# Exploring a nanobody against a leucine-rich repeat protein

The target is Leucine Rich repeats (2 copies), from Planctomycetia.

Target sequence: MLVVHSGCGKPTKAVNSGDAICLAGLAPYHDTHKIDENGRVIEVTLEGRQVDDAALIHLQNLSELRRLSLYGSSITDEGLTKLSGLKYLEGLGLGKTQITDHGLIHLEKMPSLHWVWLTEDPQITDQAVENLKKKALPGLTVYR

Starting nanobody, numbered sequentially rather than by an antibody scheme: EVQLVESGGGLVQAGGSLRLSCVASGITSSMWFMAWYRQPPGNERDWVATIILGGTQYADSVKGRFTVSRDNAKNTLYLQMNSLEPEDTATYYCWDEIEKIWGQGTLVTVSS

Modelled complex:
């Protein structure tokens, strides 16, 4: 199991070996992340124009991921399909991206999603947000 | 149990700067949906700034002067306050929207 030190402060617990492989793939995109007491990656920030759909491949096996920011990234509607296996994802930041009304369809069946940020996405309509709220988990909060 | 502890408050002259910190305890703390509020003496608690998954929002009265940021590795939320005015005098609180908890507050006094 790979031991990862997260900067200043106390050493973190050893990272799960499968999650460590995912983090290695994300490193070229300058991610930041948070690891729980069991060595599982539970948060990832993967932001900026260099982050594209190809980067999202490395997220697919972070099976305990709870929160993901893709703010300001170059991801597209197609990229969102790579997040479908993230069963515990609760919060998803999609502000200032290329996501359109059509892309929101991919969020409808995400079983744990409760918070979505679509800030600075003027291409997304109010109607599409209302449709998502009707079809997704009850209590989904969408921030525009 | 998650707790929030603010620090960095104090007395500063108008035009000066302070940096507030809010340290979250507990491994389950998110830090991904956090806010700063302030309560001027004898007044209601007012929203100052929010940070959400890399995005930020600010009250009109502080735009351009205050910057919210966070350090995920340290479970710490920051508020950098520049060009302070006497009207910024207040007790500043951090707020975790997910856990629905307040910190204990840190007093900022801006003298003219």
């Amino acid at each position: 199991m790979l031991v990862v030190h997260s900067g200043c402060g106390k050493p973190t617990k050893a990272v799960n070996s499968g999650d460590a492989i995912c983090l290695a793939g994300l490193a070229p995109y300058h991610d930041t992340h948070k690891i729980d007491e069991n060595g599982r990656v539970i948060e990832v920030t993967l932001e900026g124009r260099q982050v594209d759909d190809a980067a999202l491949i490395h997220l697919q096996n972070l099976s305990e991921l709870r929160r993901l920011s893709l703010y300001g990234s170059s991801i597209t509607d197609e990229g969102l399909t790579k997040l479908s296996g993230l069963k515990y994802l609760e919060g998803l930041g999609l502000g200032k991206t290329q996501i359109t009304d059509h892309g929101l369809i991919h969020l409808e069946k995400m079983p744990s999603l409760h918070w979505v940020w679509l800030t600075e996405d003027p291409q997304i309509t109010d109607q599409a947000v209302e449709n998502l709220k009707k079809k997704a988990l009850p209590g989904l909060t969408v921030y525009r | 149990e998650v707790q929030l502890v603010e620090s960095g408050g104090g007395l500063v002259q108008a035009g000066g700067s302070l940096r507030l910190s809010c340290v979250a305890s507990g491994i389950t703390s998110s830090m991904w949906f956090m806010a700063w509020y302030r309560q001027p003496p004898g007044n209601e608690r007012d929203w100052v700034a929010t940070i959400i998954l890399g995005g930020t929002q600010y009250a009109d009265s502080v735009k351009g002067r205050f910057t919210v940021s966070r350090d995920n590795a340290k479970n710490t939320l920051y508020l950098q306050m520049n060009s302070l005015e006497p009207e910024d005098t207040a007790t500043y609180y951090c707020w975790d929207e997910i856990e629905k908890i307040w910190g204990q507050g840190t007093l900022v006094t801006v003298s003219s």

All structures and outcomes here are a model's predictions, and none has been measured.

## F33Q/I52M/G55T

Suppose F33Q/I52M/G55T enters the binder. What happens to binding?

Prediction: It likely improves, making this mutant the baseline, the design to build on and beat. Gln33 keeps phenylalanine's contact with target Tyr143, and its amide adds a hydrogen bond to target Trp117. Position 52 leaves that tryptophan to join Thr55 against target Thr119. The pose also shifts, and no single swap can take the credit.

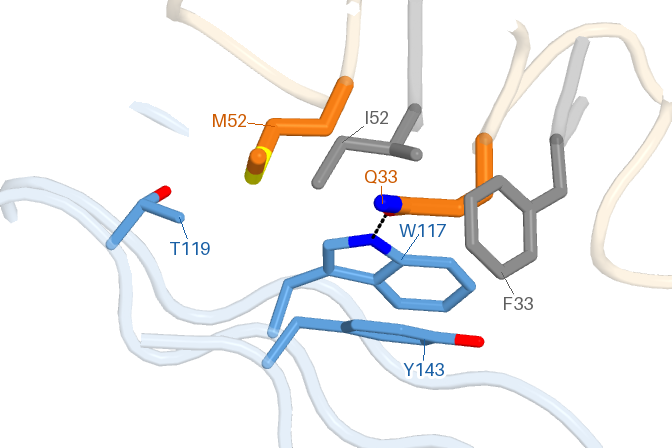
F33Q/I52M beside target Trp117, Thr119 and Tyr143, with old side chains gray, new ones orange and target residues blue. Only one of the repeated predictions is pictured each time, with dashes for its possible hydrogen bonds; the discussion ignores those that don't recur across predictions.

## T28G/Q33V/M52E

What's the verdict on T28G/Q33V/M52E?

Prediction: Unfavorable, with much weaker binding. Gly28 loses a backbone hydrogen bond to target Arg67. Valine cannot reproduce glutamine's bond to target Trp117; Glu52 supplies one but abandons target Thr119. The baseline stays.

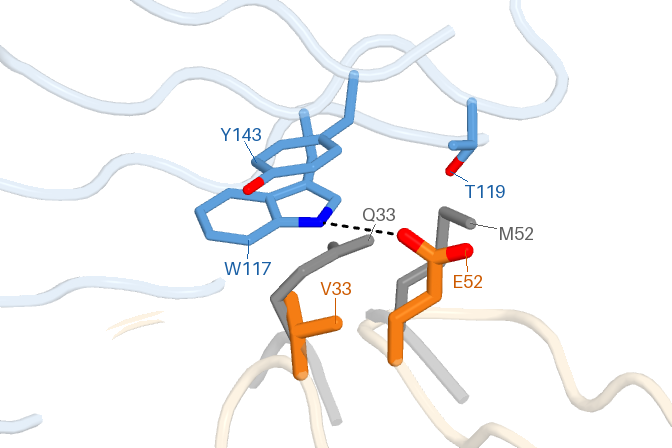
Q33V/M52E beside target Trp117, Thr119 and Tyr143.

## T28N/M31L

Does T28N/M31L leave binding intact?

Prediction: Yes, and improves it, so both swaps carry forward. Asn28 hydrogen-bonds to target Arg66, replacing the backbone bond to Arg67. Position 31 has no lasting contact before or after, though it could help indirectly.

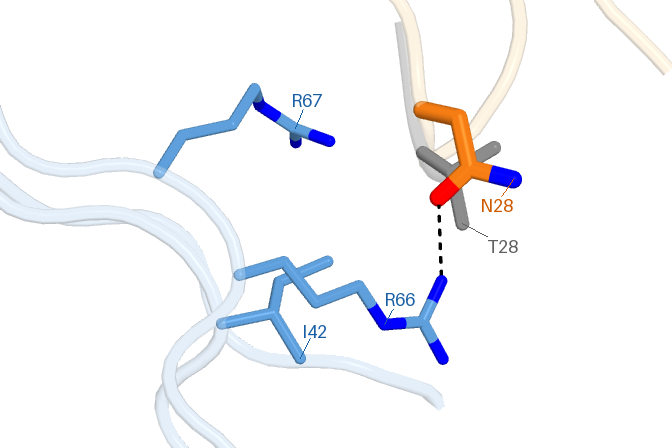
T28N beside target Ile42, Arg66 and Arg67.

## W32H/M52N/I98W

What's the likely effect of W32H/M52N/I98W?

Prediction: A large loss, with no reliable pose. In the baseline, Trp32 spans target Glu43, Arg67, Leu68, Ser69 and Trp117. Histidine may underfill that patch, while a bulky Trp98 may crowd target Trp115 and Trp117.

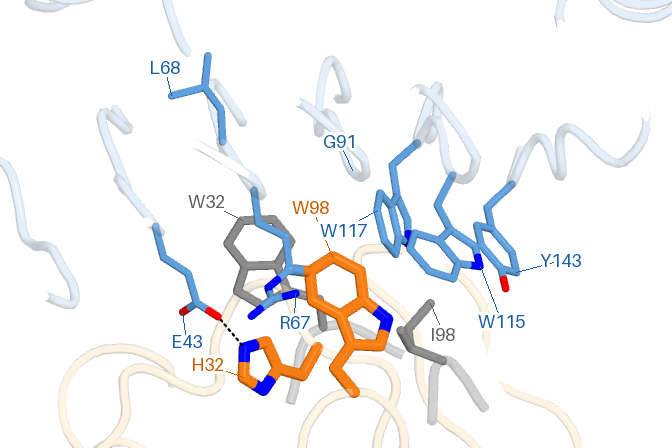
W32H/I98W near target Arg67, Trp115 and Trp117.

## N28G/Q57K

Suppose the binder takes on N28G/Q57K. How does binding respond?

Prediction: It likely strengthens, and this mutant becomes the baseline. Gly28 gives up the bond to target Arg66, but the long Lys57 hydrogen-bonds to the backbone of target Arg144, where glutamine had no stable partner. Binder Thr55 also gains hydrogen bonds to target Thr119 and Glu120.

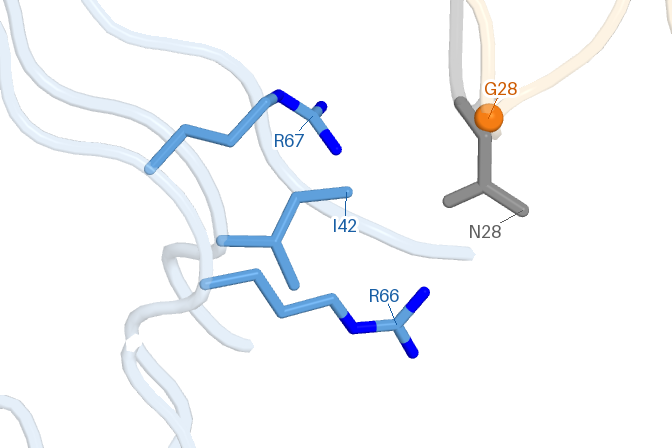
N28G beside target Ile42, Arg66 and Arg67.

## L53Y/E97M

What's the binding verdict on L53Y/E97M?

Prediction: Strongly unfavorable, and the mutant cannot be placed with confidence. Baseline Leu53 rests against target Ser69 and Trp117, and Glu97 against target Tyr143. Tyrosine may be too large for leucine's space, though either swap could be responsible.

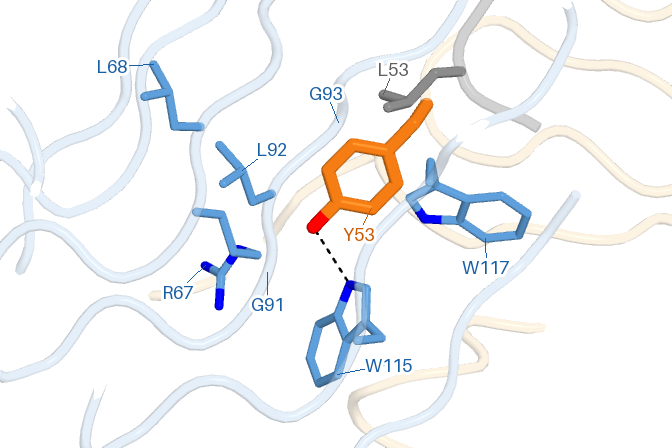
L53Y near target Gly93, Trp115 and Trp117.

## L53E/T55E

Does binding hold up under L53E/T55E?

Prediction: No, it suffers badly. Glu53 adds hydrogen bonds to target Ser69 and the nearby backbone, while Glu55 loses threonine's bonds to target Thr119 and Glu120. Burying one carboxylate and placing another near an acidic residue may cost more than the new bonds repay.

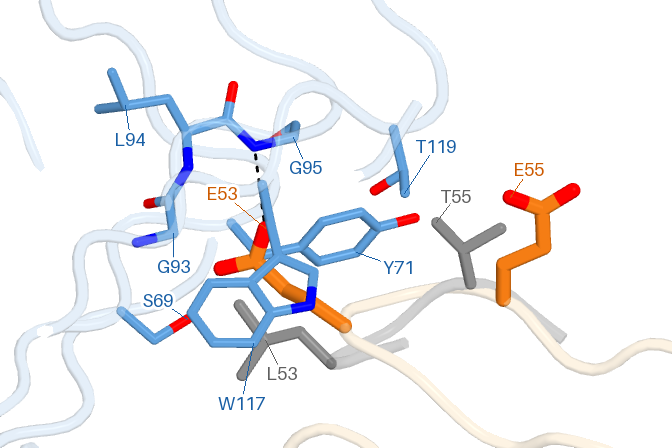
L53E/T55E near target Ser69, Trp117 and Thr119.

## W32D/K57E

What is W32D/K57E likely to do?

Prediction: Weaken binding greatly, leaving no dependable pose. Aspartate lacks the broad ring that Trp32 lays against the target, and glutamate cannot donate lysine's hydrogen bond to the backbone of target Arg144.

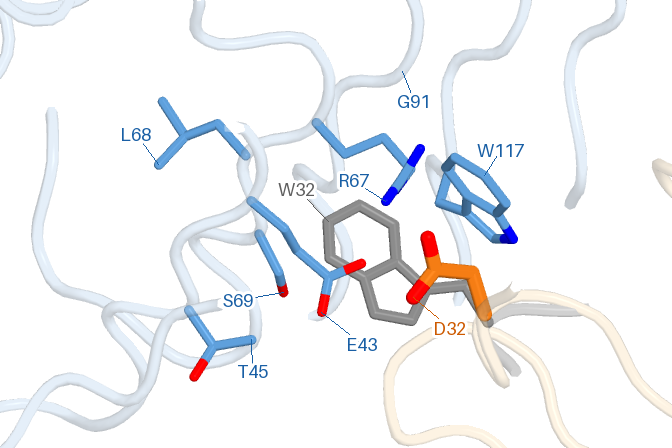
W32D, laid onto the baseline pose, near target Glu43, Arg67 and Trp117.

## I27Y/G54E

Suppose I27Y/G54E is introduced. What becomes of binding?

Prediction: It probably weakens sharply. Tyr27 keeps isoleucine's contacts and reaches target Lys13, while Glu54 trades glycine's backbone bond to target Tyr71 for other hydrogen bonds. The pose shifts and binder Gln33 loses its bond to target Trp117, suggesting that the new contacts displace more useful ones.

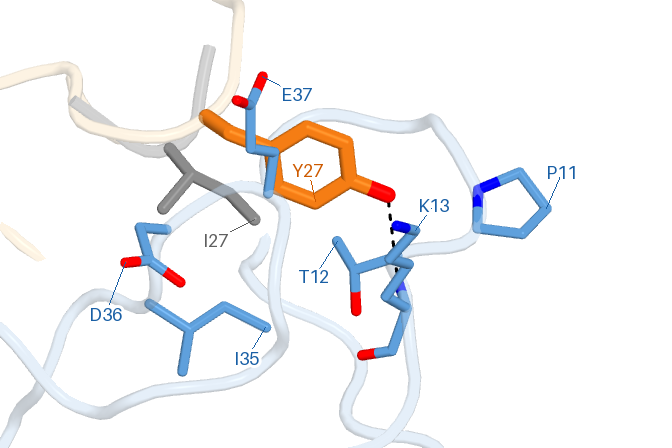
I27Y near target Lys13, Asp36 and Glu37, with the old binder laid onto the new pose.

## S29L/S30V/L53K

What's the verdict on S29L/S30V/L53K?

Prediction: Much weaker binding, without a trustworthy pose. The baseline's serines meet target Lys34 and Arg67, a charged patch that may suit greasy replacements poorly. Conversely, Lys53 brings charge to where leucine lies against target Trp117.

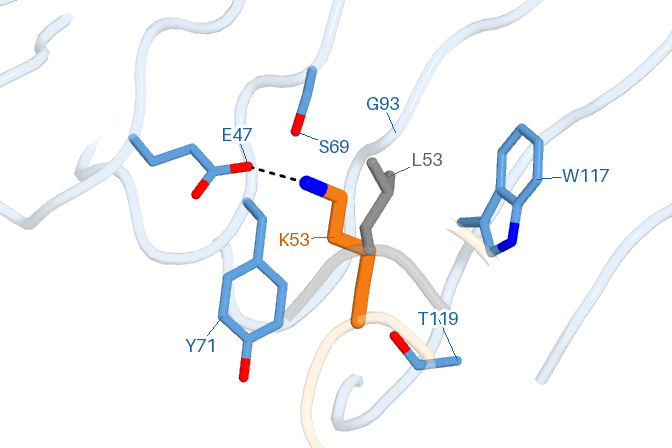
L53K near target Ser69, Tyr71 and Trp117.

## G54E/I98K

Does G54E/I98K leave binding intact?

Prediction: No, it impairs binding. Glu54 again replaces the backbone bond to target Tyr71 with other bonds, and again the pose shifts. Lys98 only grazes target Arg67, forfeiting isoleucine's hydrophobic contact with target Trp115, Trp117 and Tyr143.

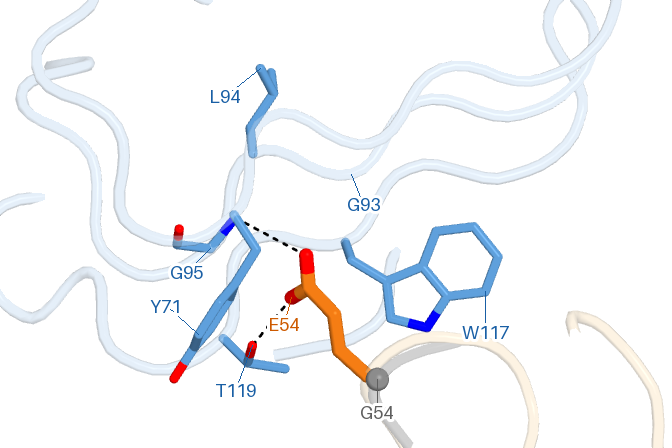
G54E near target Tyr71, Trp117 and Thr119, with the old binder laid onto the new pose.

## S30F/G54L/K57H

What's the likely effect of S30F/G54L/K57H?

Prediction: A steep loss, with the binder's placement uncertain. Phenylalanine and leucine may crowd sites where small residues approach target Arg67 and Tyr71, and histidine may fall short of target Arg144.

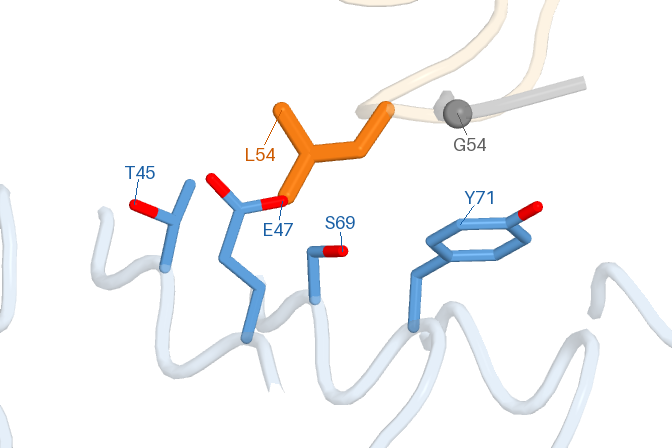
G54L near target Glu47, Ser69 and Tyr71.

## S30E/W32F

Suppose the binder carries S30E/W32F. How does it fare?

Prediction: It probably binds far more weakly, and no convincing pose emerges. Glu30 might seem a good partner for target Arg67, but target Glu43 is also nearby. Phenylalanine stays aromatic yet covers less surface than tryptophan. Either swap could be costly.

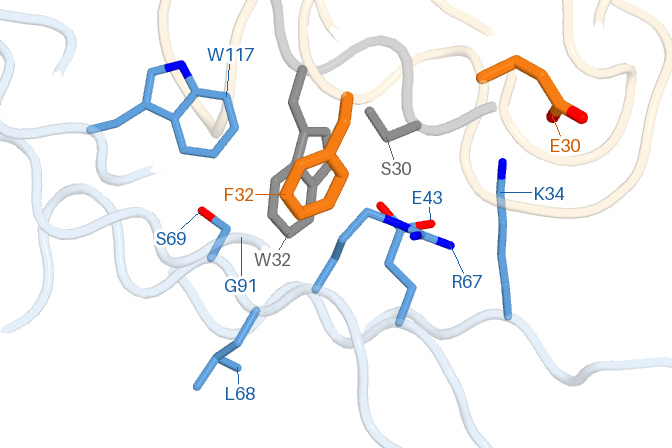
S30E/W32F near target Glu43, Arg67 and Trp117.

## T55I/E97D

What's the binding verdict on T55I/E97D?

Prediction: Indifferent, with no real change, so the baseline stays. Ile55 still touches target Thr119 and Glu120 but lacks threonine's hydrogen bonds. Asp97 turns packing against target Tyr143 into a hydrogen bond, which may compensate.

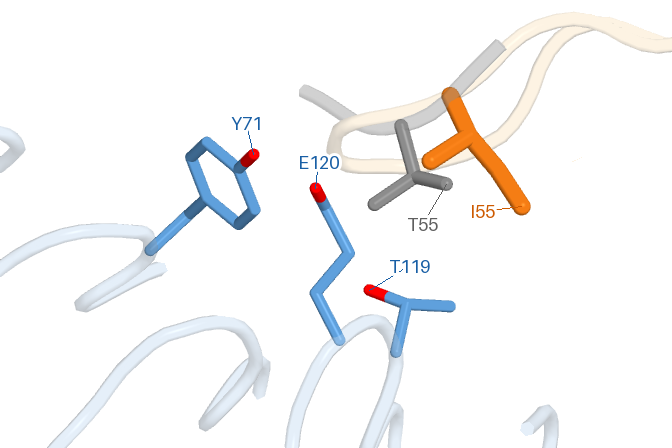
T55I beside target Tyr71, Thr119 and Glu120.

## Q33R/L53I/T55V

Does Q33R/L53I/T55V preserve binding?

Prediction: No, it impairs it severely. Arg33 loses the hydrogen bond to target Trp117, and Val55 those to target Thr119 and Glu120. Ile53 touches target Tyr71 instead of Ser69, hinting that shape matters alongside hydrophobicity.

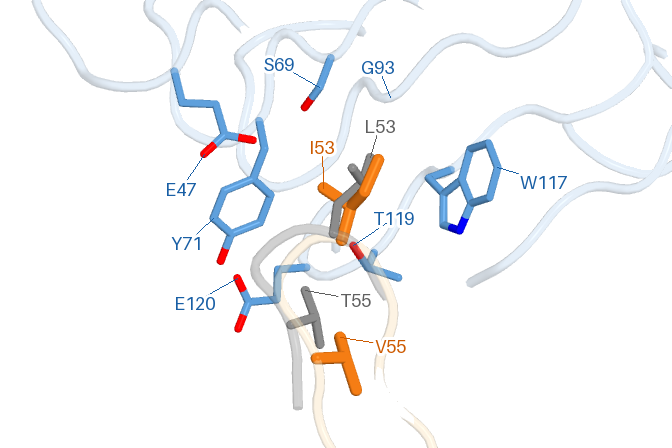
L53I/T55V near target Ser69, Tyr71, Trp117 and Thr119.

## Q33H/G54R/T55G

What effect should Q33H/G54R/T55G have?

Prediction: Likely a large loss. Arg54 gains a salt bridge with target Glu47, but His33 bonds to target Tyr143 instead of Trp117, and Gly55 loses threonine's contacts. The charge pair apparently cannot make up the difference.

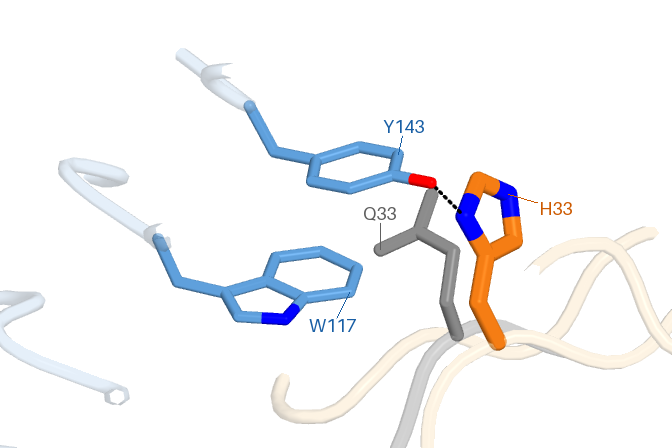
Q33H beside target Trp117 and Tyr143.

## G28A/L53S/T55I

Suppose G28A/L53S/T55I goes in. What happens to binding?

Prediction: It probably falls substantially. Ala28, like glycine, only brushes target Arg67, while Ser53 keeps target Trp117 but loses Ser69. Since Ile55 is tolerated alongside Asp97, shrinking Leu53 is a plausible, unproven cause.

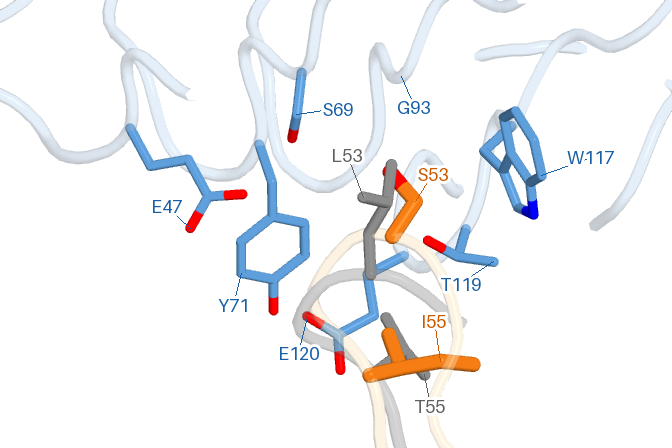
L53S/T55I near target Ser69, Trp117 and Glu120.

## I27N/S30G

What's the verdict on I27N/S30G?

Prediction: Unfavorable, with weaker binding. Asn27 gives up isoleucine's packing against target Asp36 and Glu37, and Gly30 retains little of serine's contact with target Arg67. Both swaps appear to loosen this edge of the interface.

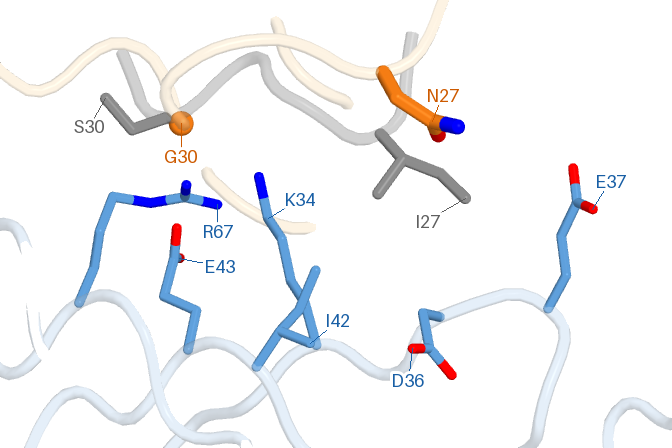
I27N/S30G near target Asp36, Glu37 and Arg67.

## T28G/M31L/F33Q/I52M/G55T/Q57K together

The best design is the baseline reached with N28G/Q57K, predicted to bind far better than the starting nanobody, with a confidently modelled interface.

Final sequence: EVQLVESGGGLVQAGGSLRLSCVASGIGSSLWQMAWYRQPPGNERDWVATIMLGTTKYADSVKGRFTVSRDNAKNTLYLQMNSLEPEDTATYYCWDEIEKIWGQGTLVTVSS

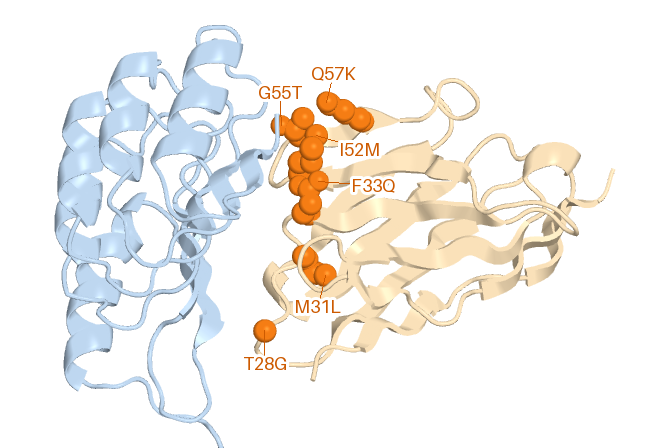
The final complex, with the target pale blue, the binder pale orange and changed side chains as orange spheres.

## What this target wants

The predictions favor hydrophobic packing around target Trp117, supplied by the binder's broad Trp32 and aliphatic Leu53 and Ile98. Beside this core, they favor hydrogen bonds from an amide at 33 to target Trp117 and from a long lysine at 57 to the backbone of target Arg144. Binder Met52 and Thr55 cover target Thr119, though isoleucine can serve at 55 alongside Asp97. Elsewhere in the binder, they favor a hydrophobic Ile27, small serines at 29 and 30, and glycine at 54.

Because the swaps come in groups, these preferences are inferences. The predictions argue against shrinking binder Trp32, reshaping Leu53, putting charge at 53 or 98, or adding bulk at 54, even when a swap offers new hydrogen bonds or a salt bridge.